# Shaping a minibinder for a bacterial PIN domain protein

Our target is a bacterial PIN domain-containing protein: MSSAPPCSAHRPGRPLVLGVASRRRPGLSTDSGPVTLLLDTHFLIWLALGSKRLAEFHWLDRHRQWGVSTVSFLEIQSLAEIGRISVRNPEFTRAVMEDPRFSVDDIPLVTLIRHALGLEWTRDPFDRMLVAHSTARRLPLCTTDRSIRAHHRLVATE

We start from this 79-residue minibinder: QPPSHHFFYPEENRELAEEILELLRENGEEVNEEAIEVLKRLERNGHYILLRVMIRSGVKSLEEAKEIVREFRRLEEQL

Folding the sequences together gives this model.
Amino acid sequence: MSSAPPCSAHRPGRPLVLGVASRRRPGLSTDSGPVTLLLDTHFLIWLALGSKRLAEFHWLDRHRQWGVSTVSFLEIQSLAEIGRISVRNPEFTRAVMEDPRFSVDDIPLVTLIRHALGLEWTRDPFDRMLVAHSTARRLPLCTTDRSIRAHHRLVATE
Amino acid sequence: QPPSHHFFYPEENRELAEEILELLRENGEEVNEEAIEVLKRLERNGHYILLRVMIRSGVKSLEEAKEIVREFRRLEEQL
Repeated sequence: MSSAPPCSAHRPGRPLVLGVASRRRPGLSTDSGPVTLLLDTHFLIWLALGSKRLAEFHWLDRHRQWGVSTVSFLEIQSLAEIGRISVRNPEFTRAVMEDPRFSVDDIPLVTLIRHALGLEWTRDPFDRMLVAHSTARRLPLCTTDRSIRAHHRLVATE
Repeated sequence: QPPSHHFFYPEENRELAEEILELLRENGEEVNEEAIEVLKRLERNGHYILLRVMIRSGVKSLEEAKEIVREFRRLEEQL
């Protein structure tokens, strides 16, 4: 049995607010669901868009929810600001937070930084933070990034 | 047709499409066959996030809805 569709409860339990409160909230907190992997930023975008790139990754359907780092929301905005992508924020971020397929994990920043300090093999601060998030939560990181796959022990394979 | 992991519940997409139609009507937009066809295509293709973005944006017209669709297509092309 699925761990639950989102409830219509009036709980105010969203993890990190990036905008005004919604009138309708699914009610899932990041700590209550059976999260079994963490998405990198590309997979988050691909899943949100229904990208054809996902045809190679049918095993994603074996996970009832997909873990999302708040780091990815900042990366998406950063990419938009430098002209690499076009995205409507904060509307996109809010839509992801409302989608019951995603579980946004409000991990403490100090925890992420502690794990990130030793990741000398990457100079990309977003990659460091995502890898740190994967390590801290012991969640396999879903990524096609070759550098991450070469150095990080906990990469999703199924 | 997108993989199944994009497609959560057809009923939710229908509810979102109906909410968008209501937004358009509240803003003086006449809900016509073109608006209905645009939203039915998004519903059928499982575009839950896109529909949510339209609602969060407070879309006021069919032209704005179409612009949001173009933004999503552009985002997909950039990846």

Let's walk around the site. From the binder's third helix, I49 rests against target A48, F92, A95, V96 and D99, while binder R52 and R56 form salt bridges with target E98. From the fourth helix, E64 and E71 pair with target R88, and binder F72 and L75 cover target L49. Near the binder's N terminus, H5 lies against target L47, L54, D61 and W66.

Every structure and outcome here is a computational prediction, and none is a measurement.

## R56K, F72V and Q78W

We begin with R56K, F72V and Q78W, whose predicted consequence for complex formation is a large loss. Originally, binder R56 pairs with target E98, F72 touches target L49, and Q78 hydrogen-bonds to the backbone of target S86. The new design cannot be placed reliably, and we cannot single out a cause. The start remains the best design so far.

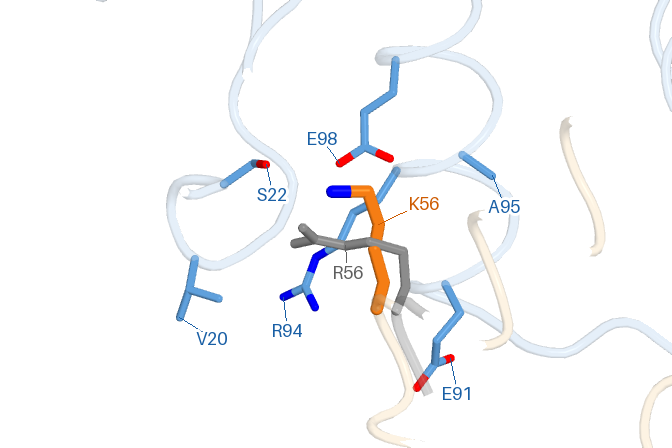
R56K, laid onto the earlier design's pose near target E91, R94 and E98, with the old side chain gray, the new one orange and target residues blue. In every panel, a dashed line is a polar contact in that particular model; the discussion ignores those that don't recur across predictions.

## E71R

Versus the best design so far, E71R is predicted to bind far worse. No dependable pose emerges, but the chemistry suggests a reason: a glutamate that attracts target R88 becomes an arginine that should repel it. We keep E71.

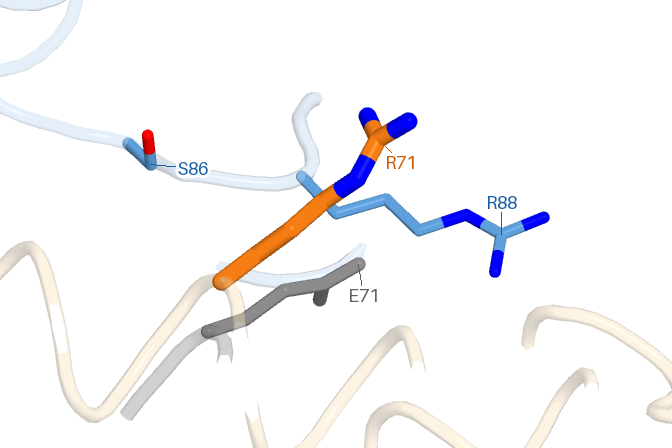
E71R beside target S86 and R88.

## R52Y

For R52Y, the computed binding outlook is strongly negative. The arginine lies along target A95 and pairs with target E98. The new geometry is uncertain, but tyrosine cannot supply that charge, which may explain the loss. R52 stays.

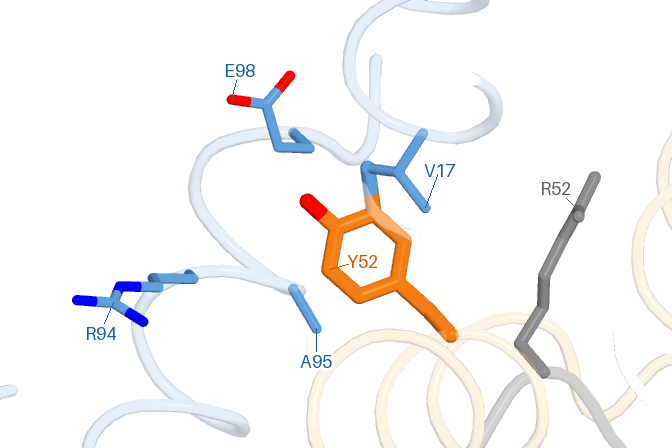
R52Y with target R94, A95 and E98.

## F8Y, I49L and R74I

Modelled binding after F8Y, I49L and R74I is far weaker, with no trustworthy pose. Beforehand, binder F8 has no steady partner and R74 only grazes target S86. Suspicion falls on the well-packed I49, though this design alone cannot settle it. We discard all three.

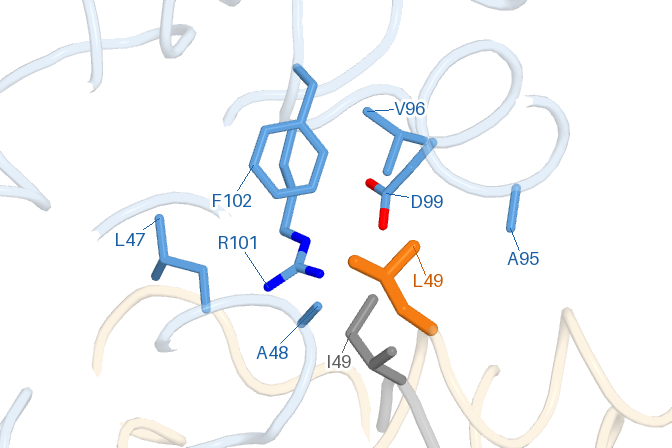
I49L among target A48, A95, V96 and D99.

## E19R, L51A and L79Q

With E19R, L51A and L79Q, the binder is a far weaker predicted hit, and we drop it. Of the original residues, only L79 steadily touches the target, at H42, I45 and W46. Glutamine may be too polar there, or L51A may loosen the binder's fold. Without a reliable pose, both are guesses.

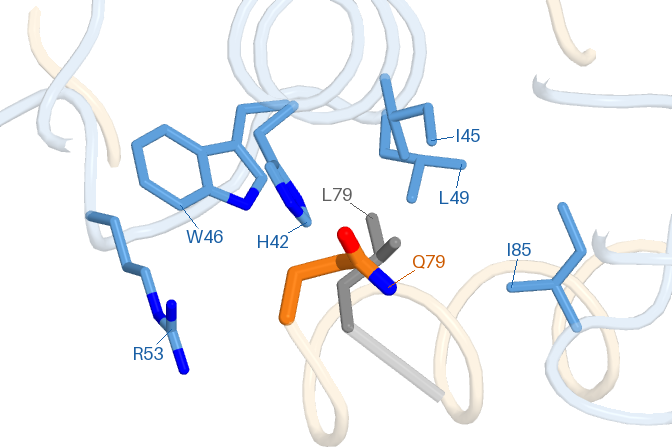
L79Q near target H42, I45, W46 and R53.

## I49W

I49W brings a large predicted loss in complex formation. Isoleucine fits among target A48, F92, A95 and V96, a hydrophobic patch that may lack room for tryptophan. The design finds no convincing placement, so we retain I49.

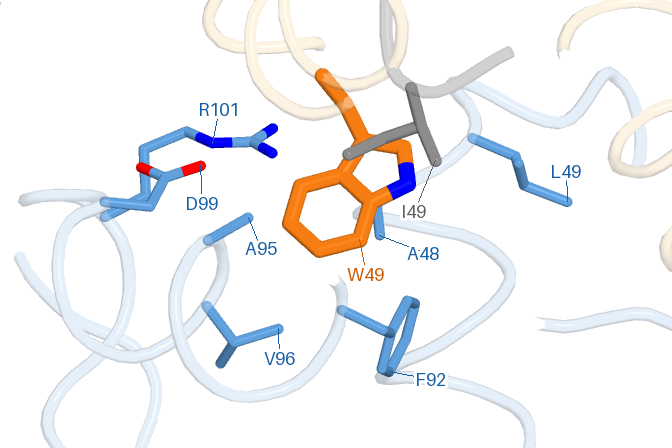
I49W with target A48, F92, A95 and V96.

## I49L

Against the best design so far, I49L alone is also expected to bind far worse, and we leave it behind. Its pose is unresolved. Notice that leucine matches isoleucine in size and hydrophobic character but branches one carbon farther out. The patch around target F92 therefore seems sensitive to shape, and this replacement could account for the earlier loss with F8Y and R74I.

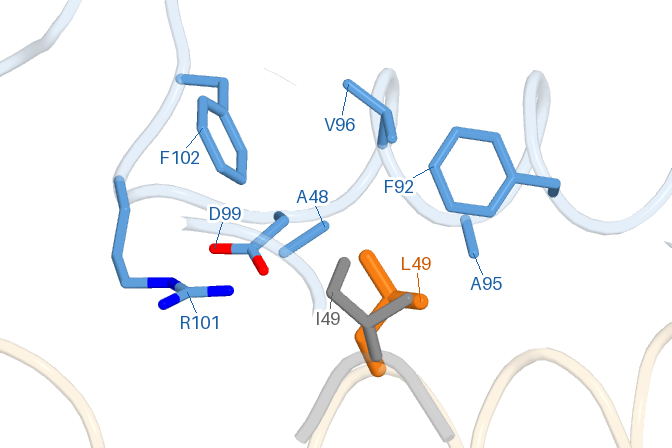
I49L beside target A48, F92, V96 and D99.

## H5F, H6E and Q78E

The computed outlook for H5F, H6E and Q78E is negative. Binder F5 still touches target L47, L54 and W66, but gives up hydrogen bonds to target R101 and, through the side chain, to target D61. Binder E6 lets go of target G50, and binder E78 lacks the bond to target S86. The pose also moves. The missing hydrogen bonds plausibly add up, and we keep none of these replacements.

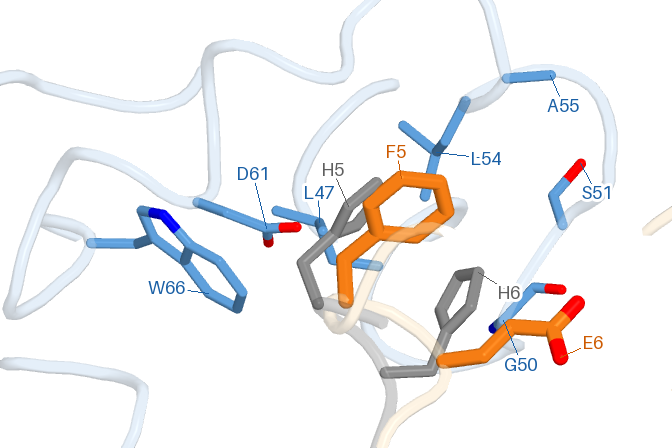
H5F and H6E with target L47, G50, L54, D61 and W66.

## R52F

Predicted binding after R52F is far weaker, so R52 stays again. As with tyrosine, we get no credible pose. Both results suggest that an aromatic ring is a poor substitute for a flexible, positive side chain reaching target E98.

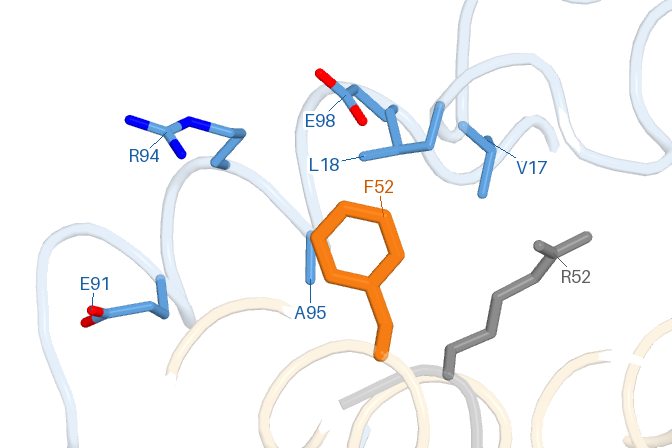
R52F near target R94, A95 and E98.

## H47F, V53F and I68Y

The binder with H47F, V53F and I68Y is a weaker predicted hit. Binder F47 gains contact with target L49 and G50, and binder F53 trades target R88 for F92. Binder Y68 only brushes target R88, where isoleucine sat closely. As the pose shifts, binder H5 loses its hydrogen bonds to target D61, while binder F7 moves in. The added contacts apparently don't repay the disruption, and we set this design aside.

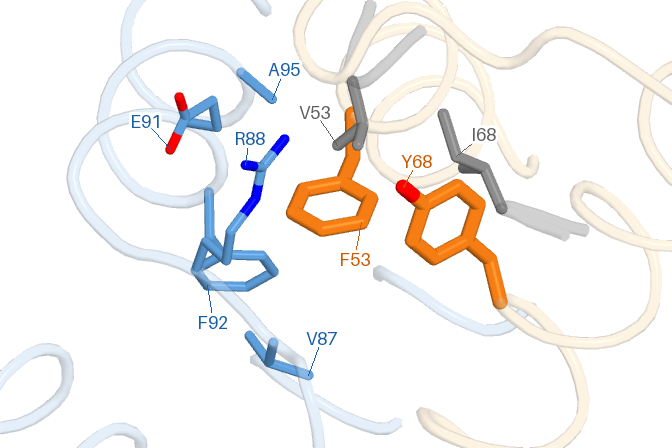
V53F and I68Y with target R88, E91 and F92.

## R52Q, E64Y and E71K

For R52Q, E64Y and E71K, the modelled consequence is a large loss in complex formation. Each removes a salt-bridging residue, the first facing target E98 and the others target R88. Lost charge pairing is a reasonable inference, though we have no reliable pose and cannot divide the blame. We keep the original charges.

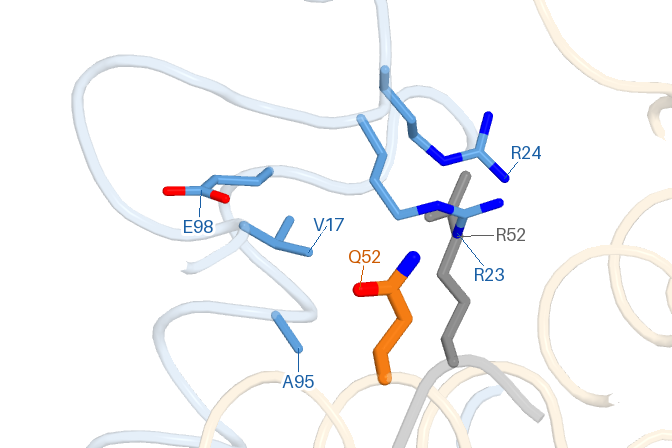
R52Q beside target A95 and E98.

## H6F

Versus the best design so far, H6F is predicted to bind about equally well. Phenylalanine still touches target G50 but loses the hydrogen bond there, while its backbone gains one to target R101. Elsewhere, binder Y9 reaches target L28 and binder H5 loses a bond to target D61. The exchanges seem to cancel, and H6 stays.

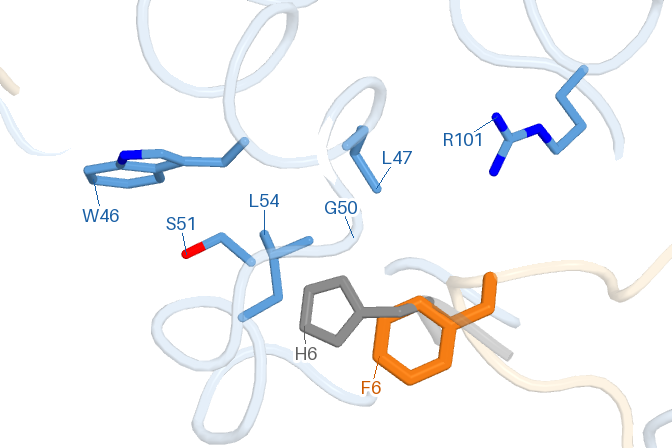
H6F near target G50 and R101.

## P3H, R56S and Q78E

The computed outlook for P3H, R56S and Q78E is roughly neutral. Binder position 3 has no steady contact either way, and E78 only skims target R84 and I85 in a shifted pose. Serine at 56 gives up the salt bridge to target E98 but also removes a positive charge beside target R94, possibly an even trade. We stay with the starting design.

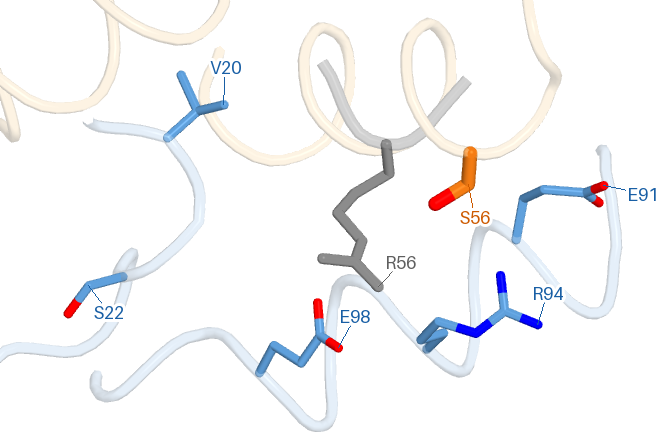
R56S with target E91, R94 and E98.

## F8Y, E15R and L79V

Predicted binding after F8Y, E15R and L79V is stronger, and this becomes the best design so far. Binder positions 8 and 15 have no steady target contact before or after. Valine at 79 leaves target H42, stays against I45 and W46, and gains a hydrogen bond from its backbone to W46. Meanwhile, binder H5 loses its backbone bond to target D61. A smaller hydrophobic residue may seat the C terminus better, but we cannot credit L79V alone.

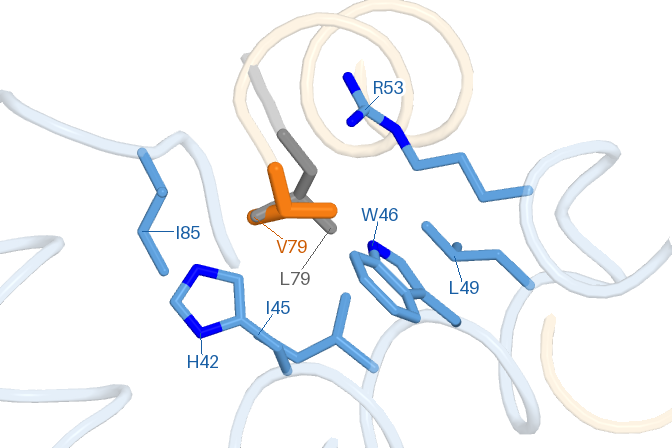
L79V among target H42, I45, W46 and R53.

## R74I

With R74I added, the binder is a comparable predicted hit to the new best design so far. Either side chain merely grazes target S86, which probably explains the indifference, although binder L75 loses touch with target V87. We keep R74.

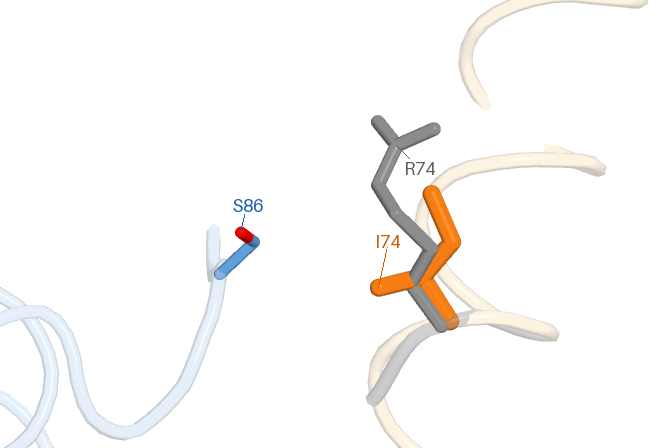
R74I beside target S86.

## I49M

The predicted consequence of I49M for complex formation is a loss. Methionine keeps contact with target A48, F92, A95 and V96, but not D99. Binder S4 also loses a hydrogen bond to target D61, as does binder Y9 to target D99 and R101. A flexible chain may adapt to this patch without matching isoleucine's fit. I49 stays.

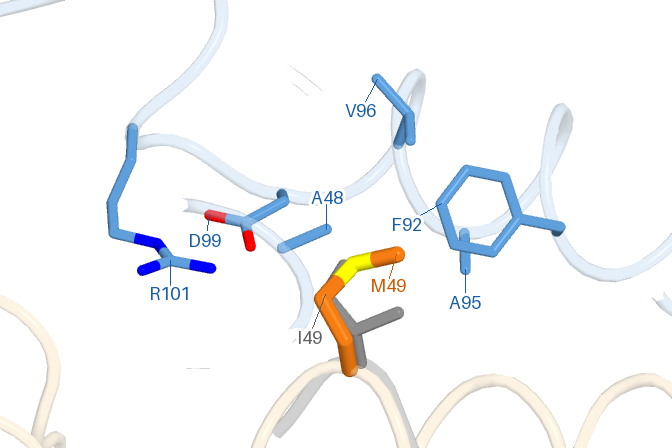
I49M with target A48, F92, V96 and D99.

## R56H

Versus the best design so far, R56H is predicted to bind better, and we carry it forward. Histidine lies against target E91, R94 and now A95, and hydrogen-bonds to target E98 in place of the salt bridge. Some contacts with target R88 and S51 disappear elsewhere. Why the gain? Being mostly neutral, histidine probably eases repulsion from target R94 while still holding E98. Serine also sheds the charge but lacks that bond, and lysine keeps the charge.

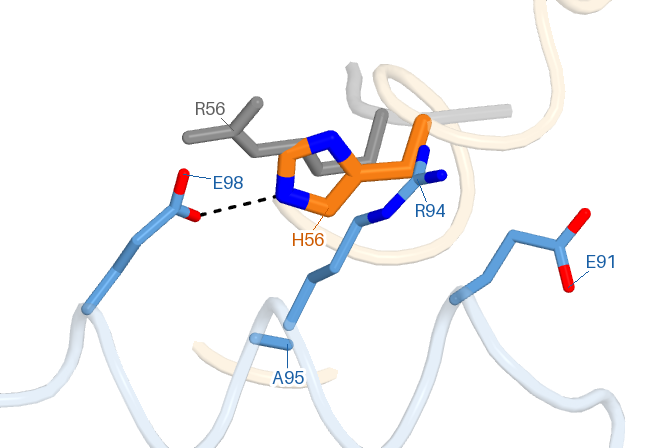
R56H among target E91, R94, A95 and E98.

## Q78E

For Q78E alone, the computed outlook is about neutral. Like glutamine, glutamate rests on target I85 and hydrogen-bonds to the backbone and side chain of target S86. Their similar shapes seem to suffice here, and we retain Q78.

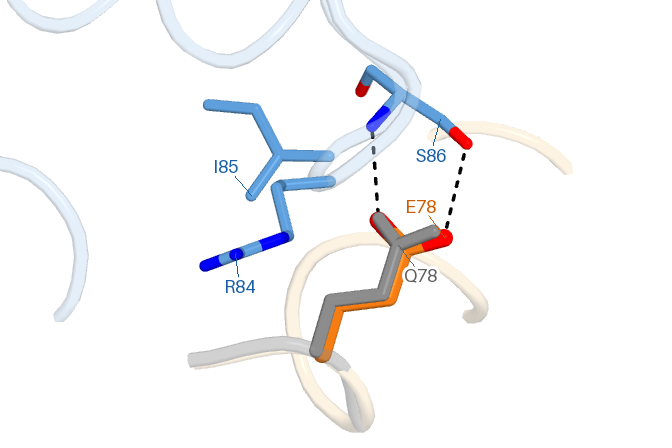
Q78E near target R84, I85 and S86.

## Y9M

Modelled binding after Y9M is about the same, so Y9 stays. In the best design so far, this tyrosine touches target P5, P6, L28 and P100 and hydrogen-bonds to target D99 and R101. Methionine keeps only P100, and the pose moves. The contacts don't explain why this costs so little.

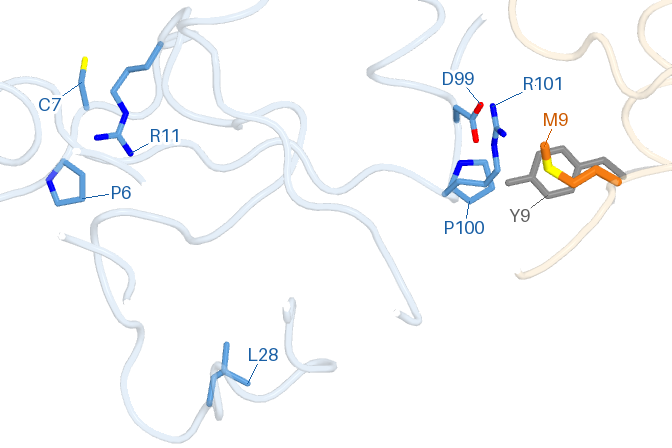
Y9M with target P6, L28, D99, P100 and R101.

## The overall best design: F8Y, E15R, R56H and L79V

Our best design has a confidently modelled interface and is predicted to bind far better than the start: QPPSHHFYYPEENRRLAEEILELLRENGEEVNEEAIEVLKRLERNGHYILLRVMIHSGVKSLEEAKEIVREFRRLEEQV

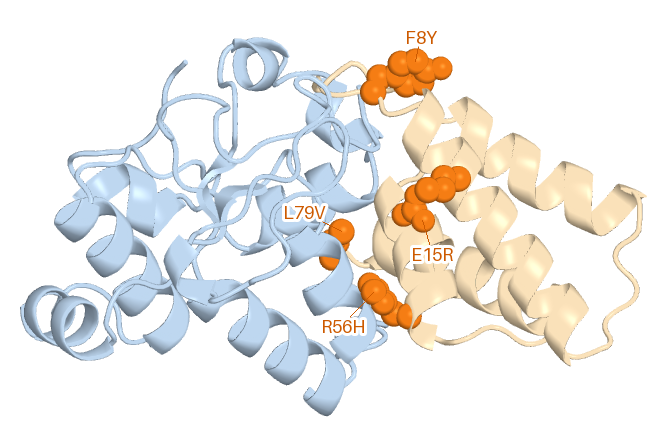
The whole final complex, with the target pale blue, the binder pale orange and the side chains of F8Y, E15R, R56H and L79V as orange spheres.

So what does this target want? The predictions favor isoleucine at binder position 49, against the hydrophobic patch around target F92. They favor complementary charges, with binder R52 facing target E98 and binder E71 facing target R88. At binder position 56, they prefer histidine, which can reach target E98 while bringing little charge near R94.

With less certainty, because these positions change only in groups, they favor binder H5 beside target D61, aliphatic residues at binder 53 and 68, and a small hydrophobic residue at binder 79. Binder F72 and L75 supply hydrophobic cover for target L49, though neither is tested alone. Binder positions 6, 9, 74 and 78 tolerate the single replacements we see.

Above all, the predictions advise against reshaping binder I49, even to leucine, putting aromatic rings at 52, or placing positive charge opposite target R88.